# Mutational analysis of a nanobody designed against CspA

The target is cold shock-like protein CspA from Alphaproteobacteria.

Target sequence: MTTGTVKWFNRVKGYGFLKPDGSDDDVFVHISAVEKAGLRSLLDGQKVSFETIKGEDGRVSAEDLKVEDDASKVEDDASSETPAKDEKAPESKDEEVKEDSEEESKE

Starting nanobody, numbered sequentially along the chain: QVQLVESGGGSVQAGGSLRLSCAASGNTFGLADVGWFRQGPGKEREGVASIDRYVGDRYYTDSVKGRFTISQDNAKNTIYLQMNSLKPEDTAMYFCAGAREPQDYIIRPEDYKYWGRGTQVTVSS

The two are predicted to dock like this:
Amino acid sequence: MTTGTVKWFNRVKGYGFLKPDGSDDDVFVHISAVEKAGLRSLLDGQKVSFETIKGEDGRVSAEDLKVEDDASKVEDDASSETPAKDEKAPESKDEEVKEDSEEESKE
Amino acid sequence: QVQLVESGGGSVQAGGSLRLSCAASGNTFGLADVGWFRQGPGKEREGVASIDRYVGDRYYTDSVKGRFTISQDNAKNTIYLQMNSLKPEDTAMYFCAGAREPQDYIIRPEDYKYWGRGTQVTVSS
């Protein structure tokens, strides 16, 4: 089992990529794996767990996908209907501590 | 880090054919779409053709439909543009470009992040 975050997912094209925790190697995810998880789509930055499978062309794909059980799954923990404030992920692009800075993007 | 290198350009007479190649290297697994663009003298860069590397959808601008074919060879990590029935209006610098997200039938330069240096195609009458 691998944990990671959604890089992006395109429902019209039916695929996207996940970023495994601690790895730079993207993992391909097909919409069929998303539907098997009971989801209609994935959102950028969503926390997920999955198994990886290496395809015949060397592509690493996800299956057995699950969204991690936390407030990000509900919508925006901030009472959902209310947009918070400067959520614009300010300078998270900054230096390293980035792995942890992601965790505080709750501003 | 993705590097794209075009080759196969040159001069031909109207009615002739050329095949352009785009060799991709570096971290190419995340390239969802590869497109060919061209820029003629005094003109803006325009999309010519694109291919989605994972689902295989191909798109062409109207002026090249039926004459140009985009294809890929995953084993060589190379994208091709076969250009047949060339016209003087096809004269341009041709660029290979890559995008990290899939594109649809609209082939716009601003949607592509990685670019090659281009290869010149000149079609004389």
């Amino acid at each position: 089992m691998t944990t990671g975050t959604v890089k992006w997912f395109n429902r019209v094209k039916g695929y996207g990529f996940l970023k495994p925790d601690g790895s730079d190697d993207d993992v391909f995810v097909h919409i069929s794996a998303v539907e098997k998880a009971g989801l209609r789509s994935l959102l950028d930055g969503q926390k997920v767990s999955f198994e990886t499978i290496k395809g015949e062309d060397g592509r690493v794909s996800a299956e057995d996908l699950k969204v991690e059980d936390d407030a990000s799954k509900v919508e925006d923990d901030a009472s959902s209907e209310t947009p918070a404030k400067d959520e614009k992920a300010p300078e998270s692009k900054d230096e390293e501590v980035k792995e942890d800075s992601e965790e505080e993007s709750k501003e | 880090q993705v590097q794209l290198v075009e080759s196969g350009g040159g001069s031909v007479q109207a009615g002739g054919s050329l095949r352009l190649s785009c060799a991709a290297s570096g971290n190419t697994f995340g390239l969802a779409d590869v497109g060919w663009f061209r820029q003629g003298p005094g003109k803006e860069r325009e999309g010519v053709a694109s291919i989605d590397r994972y689902v295989g959808d191909r798109y062409y601008t109207d002026s090249v439909k039926g004459r140009f074919t985009i294809s890929q060879d995953n084993a060589k990590n190379t994208i091709y543009l076969q250009m047949n029935s060339l016209k003087p209006e096809d004269t341009a610098m041709y660029f290979c470009a890559g995008a990290r997200e899939p594109q649809d039938y609209i082939i716009r330069p601003e949607d592509y992040k990685y670019w090659g240096r281009g290869t010149q195609v000149t079609v004389s009458s």

All structures and changes in binding described here are computational predictions rather than experimental observations.

## Trial 1: Gly30→Ile/Ala32→Thr

With Gly30→Ile/Ala32→Thr, predicted binding comes out weaker than for the starting design, which remains the parent (the best design so far). In CDR1, Gly30 grazes target Asp26, and Ala32 rests against target Trp8 and Tyr15. Two β-branched side chains may crowd this surface, although the variant cannot be placed reliably.

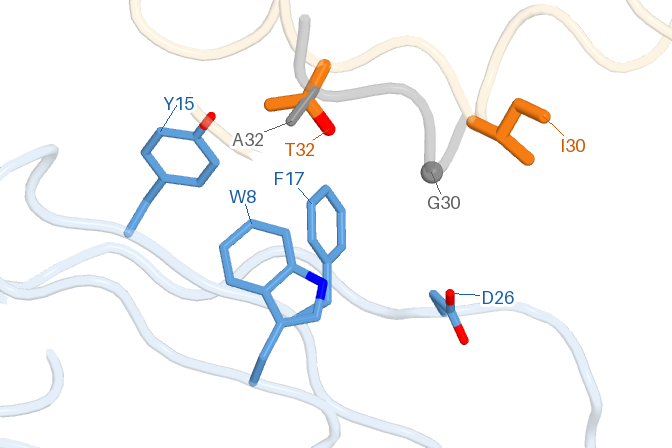
Gly30→Ile/Ala32→Thr, with old side chains in gray, new ones in orange, and target Trp8, Tyr15, Phe17 and Asp26 in blue. Here and below, any dashes link polar atoms that lie close in one sampled model; only those that persist from model to model count as bonds in the text.

## Trial 2: Arg100→Leu/Gln103→Glu

The Arg100→Leu/Gln103→Glu variant is expected to keep roughly the parent's affinity and is not retained. In CDR3, leucine removes a positive charge near target Lys7 while preserving the backbone hydrogen bond to target Trp8. Residue 103 stays marginal to target Lys13, which binder Val55 now contacts. These changes bring no evident net benefit.

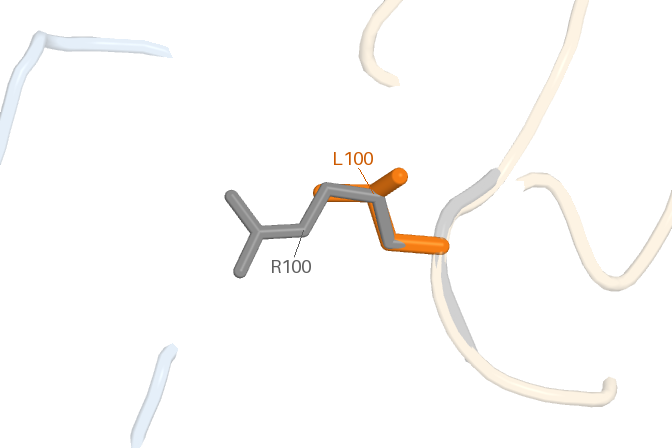
Arg100→Leu, with the parent overlaid on the new pose and no target residue close enough to draw.

## Trial 3: Pro102→Trp

Once Pro102→Trp is in the sequence, computed affinity is lower, so proline stays. This CDR3 residue sits among target Trp8, Asn10, Lys13 and Tyr15. The variant's pose is uncertain, but an indole is plausibly too large for the site, and proline's rigidity may also matter.

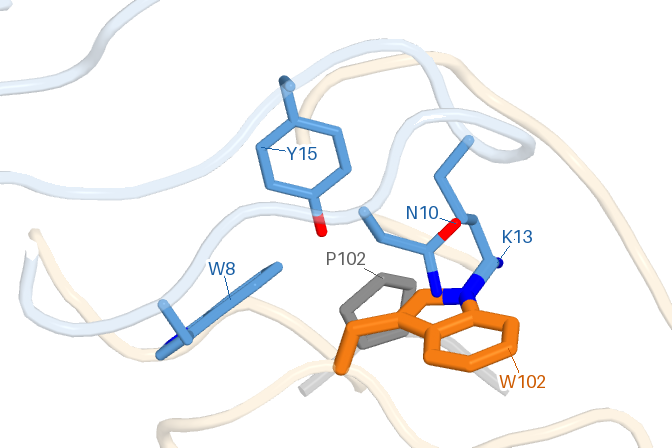
Pro102→Trp with target Trp8, Asn10, Lys13 and Tyr15.

## Trial 4: Glu101→Arg/Ile106→Glu

Glu101→Arg/Ile106→Glu appears beneficial to predicted binding, and the variant becomes the parent. In a shifted pose, Arg101 keeps glutamate's packing against target Trp8 and adds a salt bridge to target Asp44. That bridge is a likely contributor, since residue 106, also in CDR3, makes no persistent contact before or after.

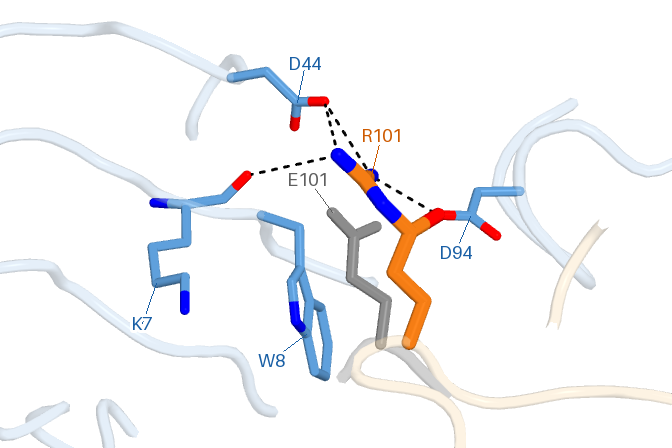
Glu101→Arg with target Lys7, Trp8 and Asp44, the previous parent overlaid on the new pose.

## Trial 5: Tyr54→Gln

With Tyr54→Gln, modelled binding comes out far weaker, and the parent stands. Tyr54 in CDR2 lies against target Tyr15, Phe17, Phe28 and Arg59. The variant has no well-defined pose; a flexible amide probably cannot replace a broad ring on these aromatic strands.

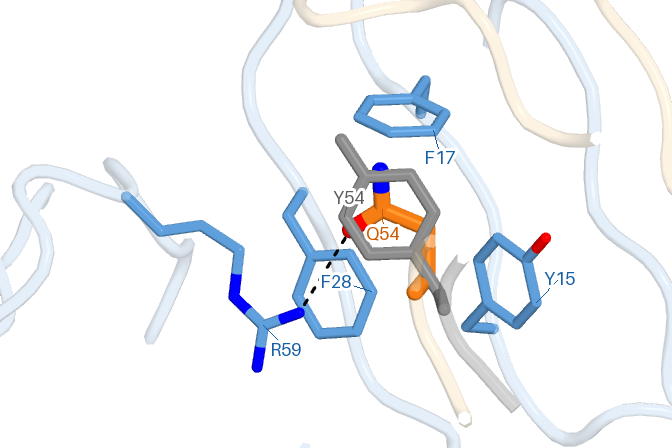
Tyr54→Gln with target Tyr15, Phe17, Phe28 and Arg59.

## Trial 6: Val55→Thr

The Val55→Thr variant is predicted to gain affinity and is carried forward. The pose shifts, and this CDR2 position now contacts target Lys13 as well as Tyr15. Threonine keeps valine's shape but swaps a methyl for a hydroxyl, which may suit these partly polar neighbors.

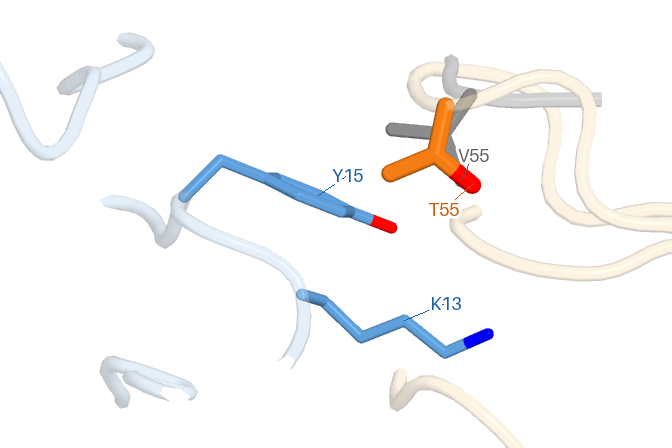
Val55→Thr with target Lys13 and Tyr15.

## Trial 7: Phe29→Trp/Asp52→Tyr

Once Phe29→Trp/Asp52→Tyr is introduced, expected affinity is much lower, and the pair is dropped. Phe29 in CDR1 nestles against target Phe17, Asp26, Phe28 and Arg59, while Asp52 in CDR2 hydrogen-bonds to target Tyr15. Either enlargement could disrupt the fit, and no dependable pose is available to distinguish them.

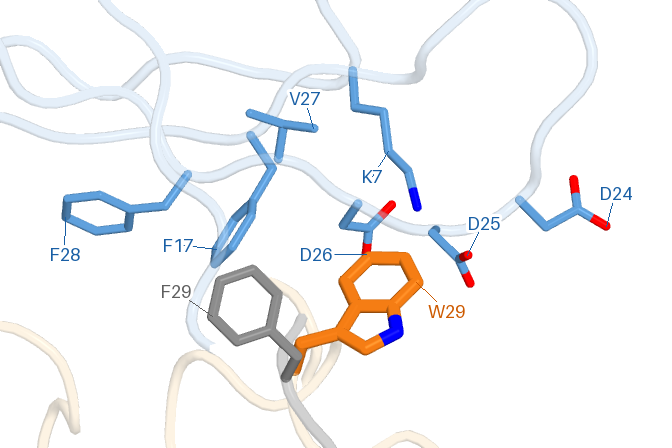
Phe29→Trp overlaid on the parent's pose, with target Phe17, Asp26, Val27 and Phe28.

## Trial 8: Arg101→Asn

Arg101→Asn appears highly detrimental to computed binding, so arginine stays. Asparagine still touches target Trp8 but loses the salt bridge to target Asp44. Binder Thr55 and Pro102 also lose contact with target Lys13 and Tyr15, respectively. The long, cationic side chain therefore seems to steady the wider interface.

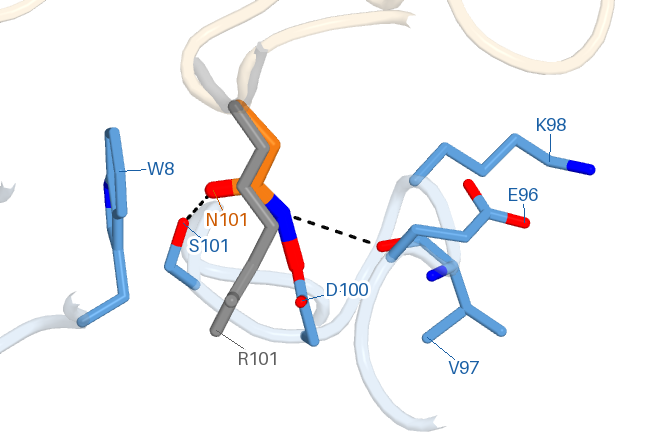
Arg101→Asn with target Trp8, Glu96, Val97 and Lys98, the parent overlaid on the new pose.

## Trial 9: Gly30→Pro/Asp52→Tyr

With Gly30→Pro/Asp52→Tyr, predicted binding is far weaker than for the parent, which is kept. Gly30 skims target Phe17 and Asp26, and proline could distort CDR1 there. Tyr52 may forfeit aspartate's hydrogen bond to target Tyr15. Both explanations are tentative because the variant's placement is unresolved.

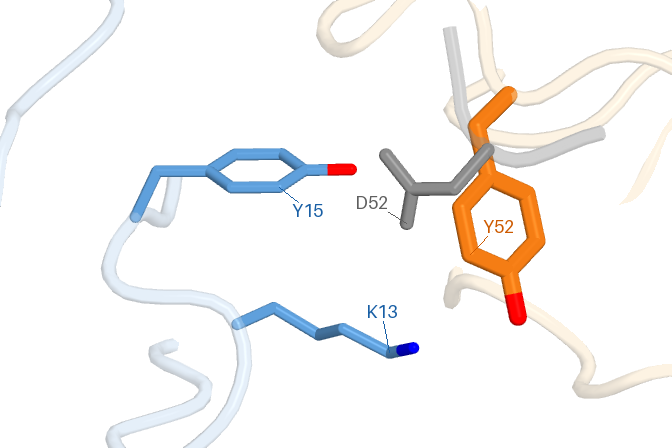
Asp52→Tyr with target Lys13 and Tyr15.

## Trial 10: Phe29→Leu/Gly30→Leu

The Phe29→Leu/Gly30→Leu variant is expected to lose much of its affinity and is set aside. Leu29 lacks the ring that meets target Phe17 and Phe28, and Leu30 adds bulk near target Asp26. Lost aromatic packing or crowding could be responsible, but no trustworthy pose emerges.

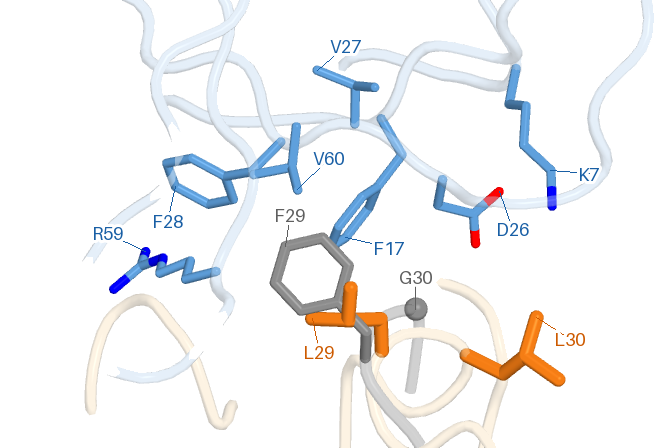
Phe29→Leu/Gly30→Leu overlaid on the parent's pose, with target Phe17, Asp26, Phe28 and Arg59.

## Trial 11: Ala32→Glu

Once Ala32→Glu is in place, modelled affinity is far lower, so alanine is retained. Its methyl group fits against target Trp8 and Tyr15. Although the variant's geometry is uncertain, pressing a larger, charged group against these rings would probably cost both space and hydration.

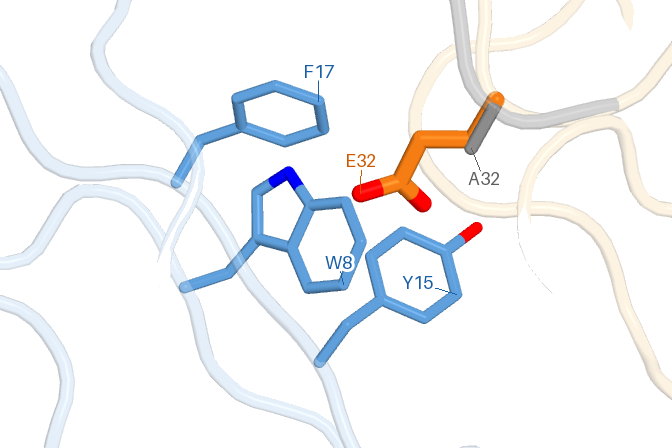
Ala32→Glu overlaid on the parent's pose, with target Trp8, Tyr15 and Phe17.

## Trial 12: Arg100→Glu/Lys113→Ser

Arg100→Glu/Lys113→Ser appears favorable for predicted binding, and both mutations join the parent. The pose shifts, and Glu100 replaces a like-charge encounter with a salt bridge to target Lys7, keeping the backbone hydrogen bond to target Trp8. Residue 113 in CDR3 has no stable contact in either form. The neutral Leu100 variant suggests that attraction matters more than simply removing repulsion, though neither trial isolates position 100.

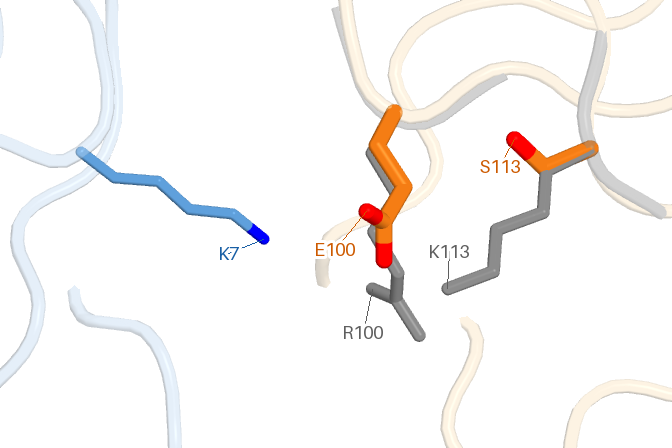
Arg100→Glu/Lys113→Ser with target Lys7, the previous parent overlaid on the new pose.

## Trial 13: Asp57→Asn/Asp111→Glu

With Asp57→Asn/Asp111→Glu, computed binding comes out weaker, leaving the parent unchanged. Asp57 in CDR2 forms a salt bridge with target Lys13, which neutral asparagine only brushes in a shifted pose. Residue 111 in CDR3 has no lasting target contact either way, so the lost charge pair is the likelier cause.

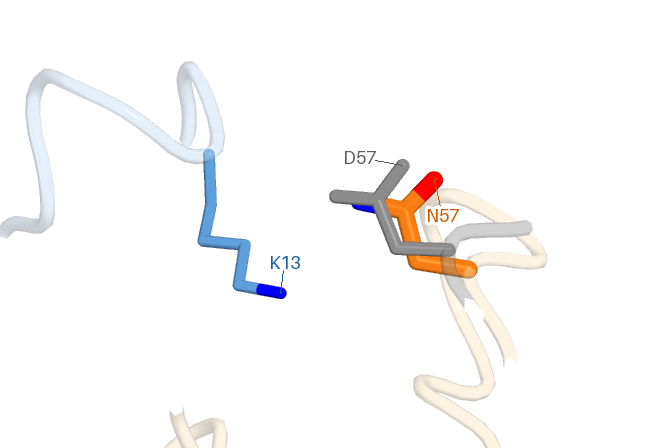
Asp57→Asn with target Lys13.

## Trial 14: Phe29→Met/Tyr54→Ile

The Phe29→Met/Tyr54→Ile variant is predicted to lose affinity sharply and is discarded. As the pose moves, Met29 gives up target Phe17, Asp26, Val27 and Phe28, touching only Gly58 and Arg59. Ile54 keeps target Tyr15 and Phe28 but loses Phe17 and Arg59. A new salt bridge from binder Asp52 to target Lys13 apparently cannot compensate for the missing rings.

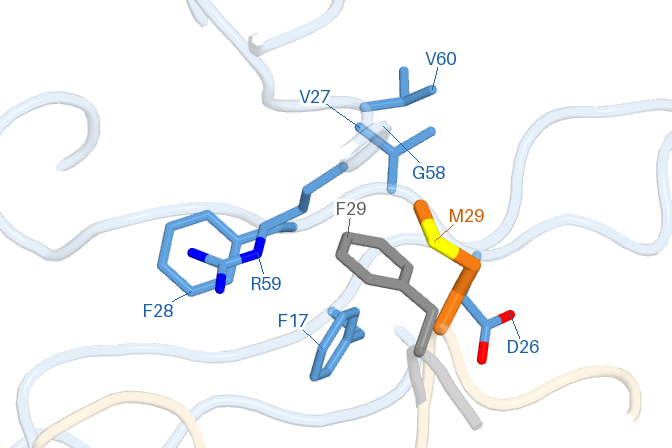
Phe29→Met with target Phe17, Asp26, Phe28, Gly58 and Arg59.

## Trial 15: Asn27→Tyr/Tyr59→Phe

Once Asn27→Tyr/Tyr59→Phe is in the sequence, expected affinity is essentially unchanged, and the parent is kept. Unlike asparagine, Tyr27 in CDR1 engages target Asp26 through packing and hydrogen bonds to its side chain and backbone. In CDR2, Phe59 loses tyrosine's hydrogen bond to target Lys13. The effects may cancel, or both may be small.

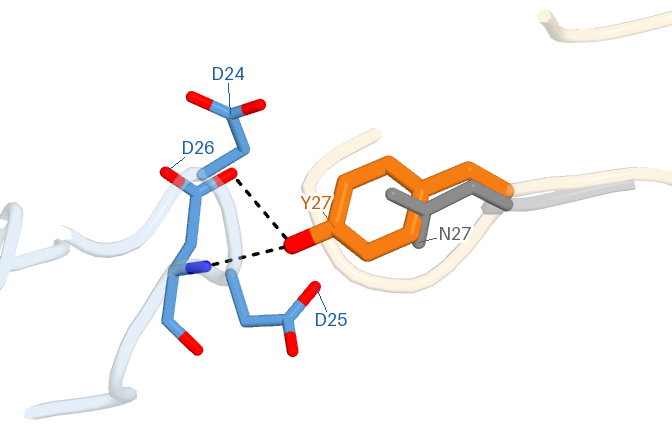
Asn27→Tyr with target Asp24, Asp25 and Asp26.

## Trial 16: Glu100→Asp/Pro102→Met

Glu100→Asp/Pro102→Met appears severely detrimental to modelled binding and is not adopted. In a shifted pose, Asp100 keeps the backbone hydrogen bond to target Trp8 but no longer pairs with target Lys7, perhaps because it is shorter. Met102 loses target Asn10, and binder Thr55 loses target Lys13. Removing proline may also loosen CDR3.

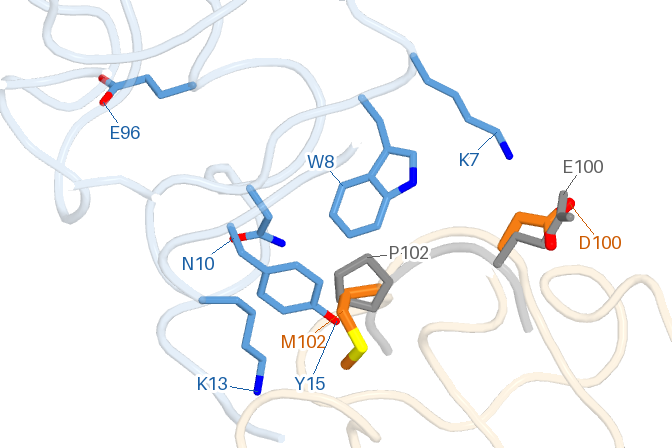
Glu100→Asp/Pro102→Met with target Lys7, Trp8, Asn10, Lys13 and Tyr15.

## Val55→Thr/Arg100→Glu/Glu101→Arg/Ile106→Glu/Lys113→Ser

The best design combines the mutations of trials 4, 6 and 12. Its predicted binding is far stronger than that of the starting nanobody, with moderate confidence in the modelled interface.

Final sequence: QVQLVESGGGSVQAGGSLRLSCAASGNTFGLADVGWFRQGPGKEREGVASIDRYTGDRYYTDSVKGRFTISQDNAKNTIYLQMNSLKPEDTAMYFCAGAERPQDYEIRPEDYSYWGRGTQVTVSS

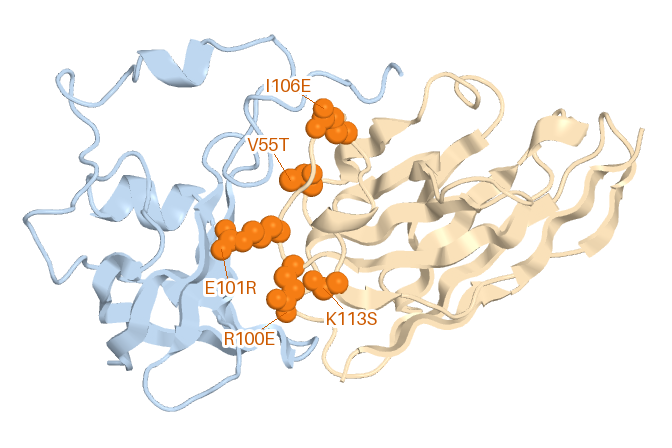
The final complex, with the target in pale blue, the binder in pale orange and side chains that differ from the start as orange spheres.

The predictions favor a binder that covers the target's aromatic strands with rings at positions 29 and 54, here phenylalanine and tyrosine. They prefer compact Ala32 and Pro102 against target Trp8 and Tyr15, and threonine over valine at position 55. Binder Gly30 and Asp52 seem worth keeping, although the evidence comes only from paired mutations.

Around this core, the predictions favor complementary charges: binder Asp57 with target Lys13, binder Glu100 with target Lys7, and binder Arg101 with target Asp44. Of these, only Arg101 is tested alone. They disfavor removing the core rings, adding bulk or charge at the compact positions, and shortening or neutralizing the side chains that form these salt bridges.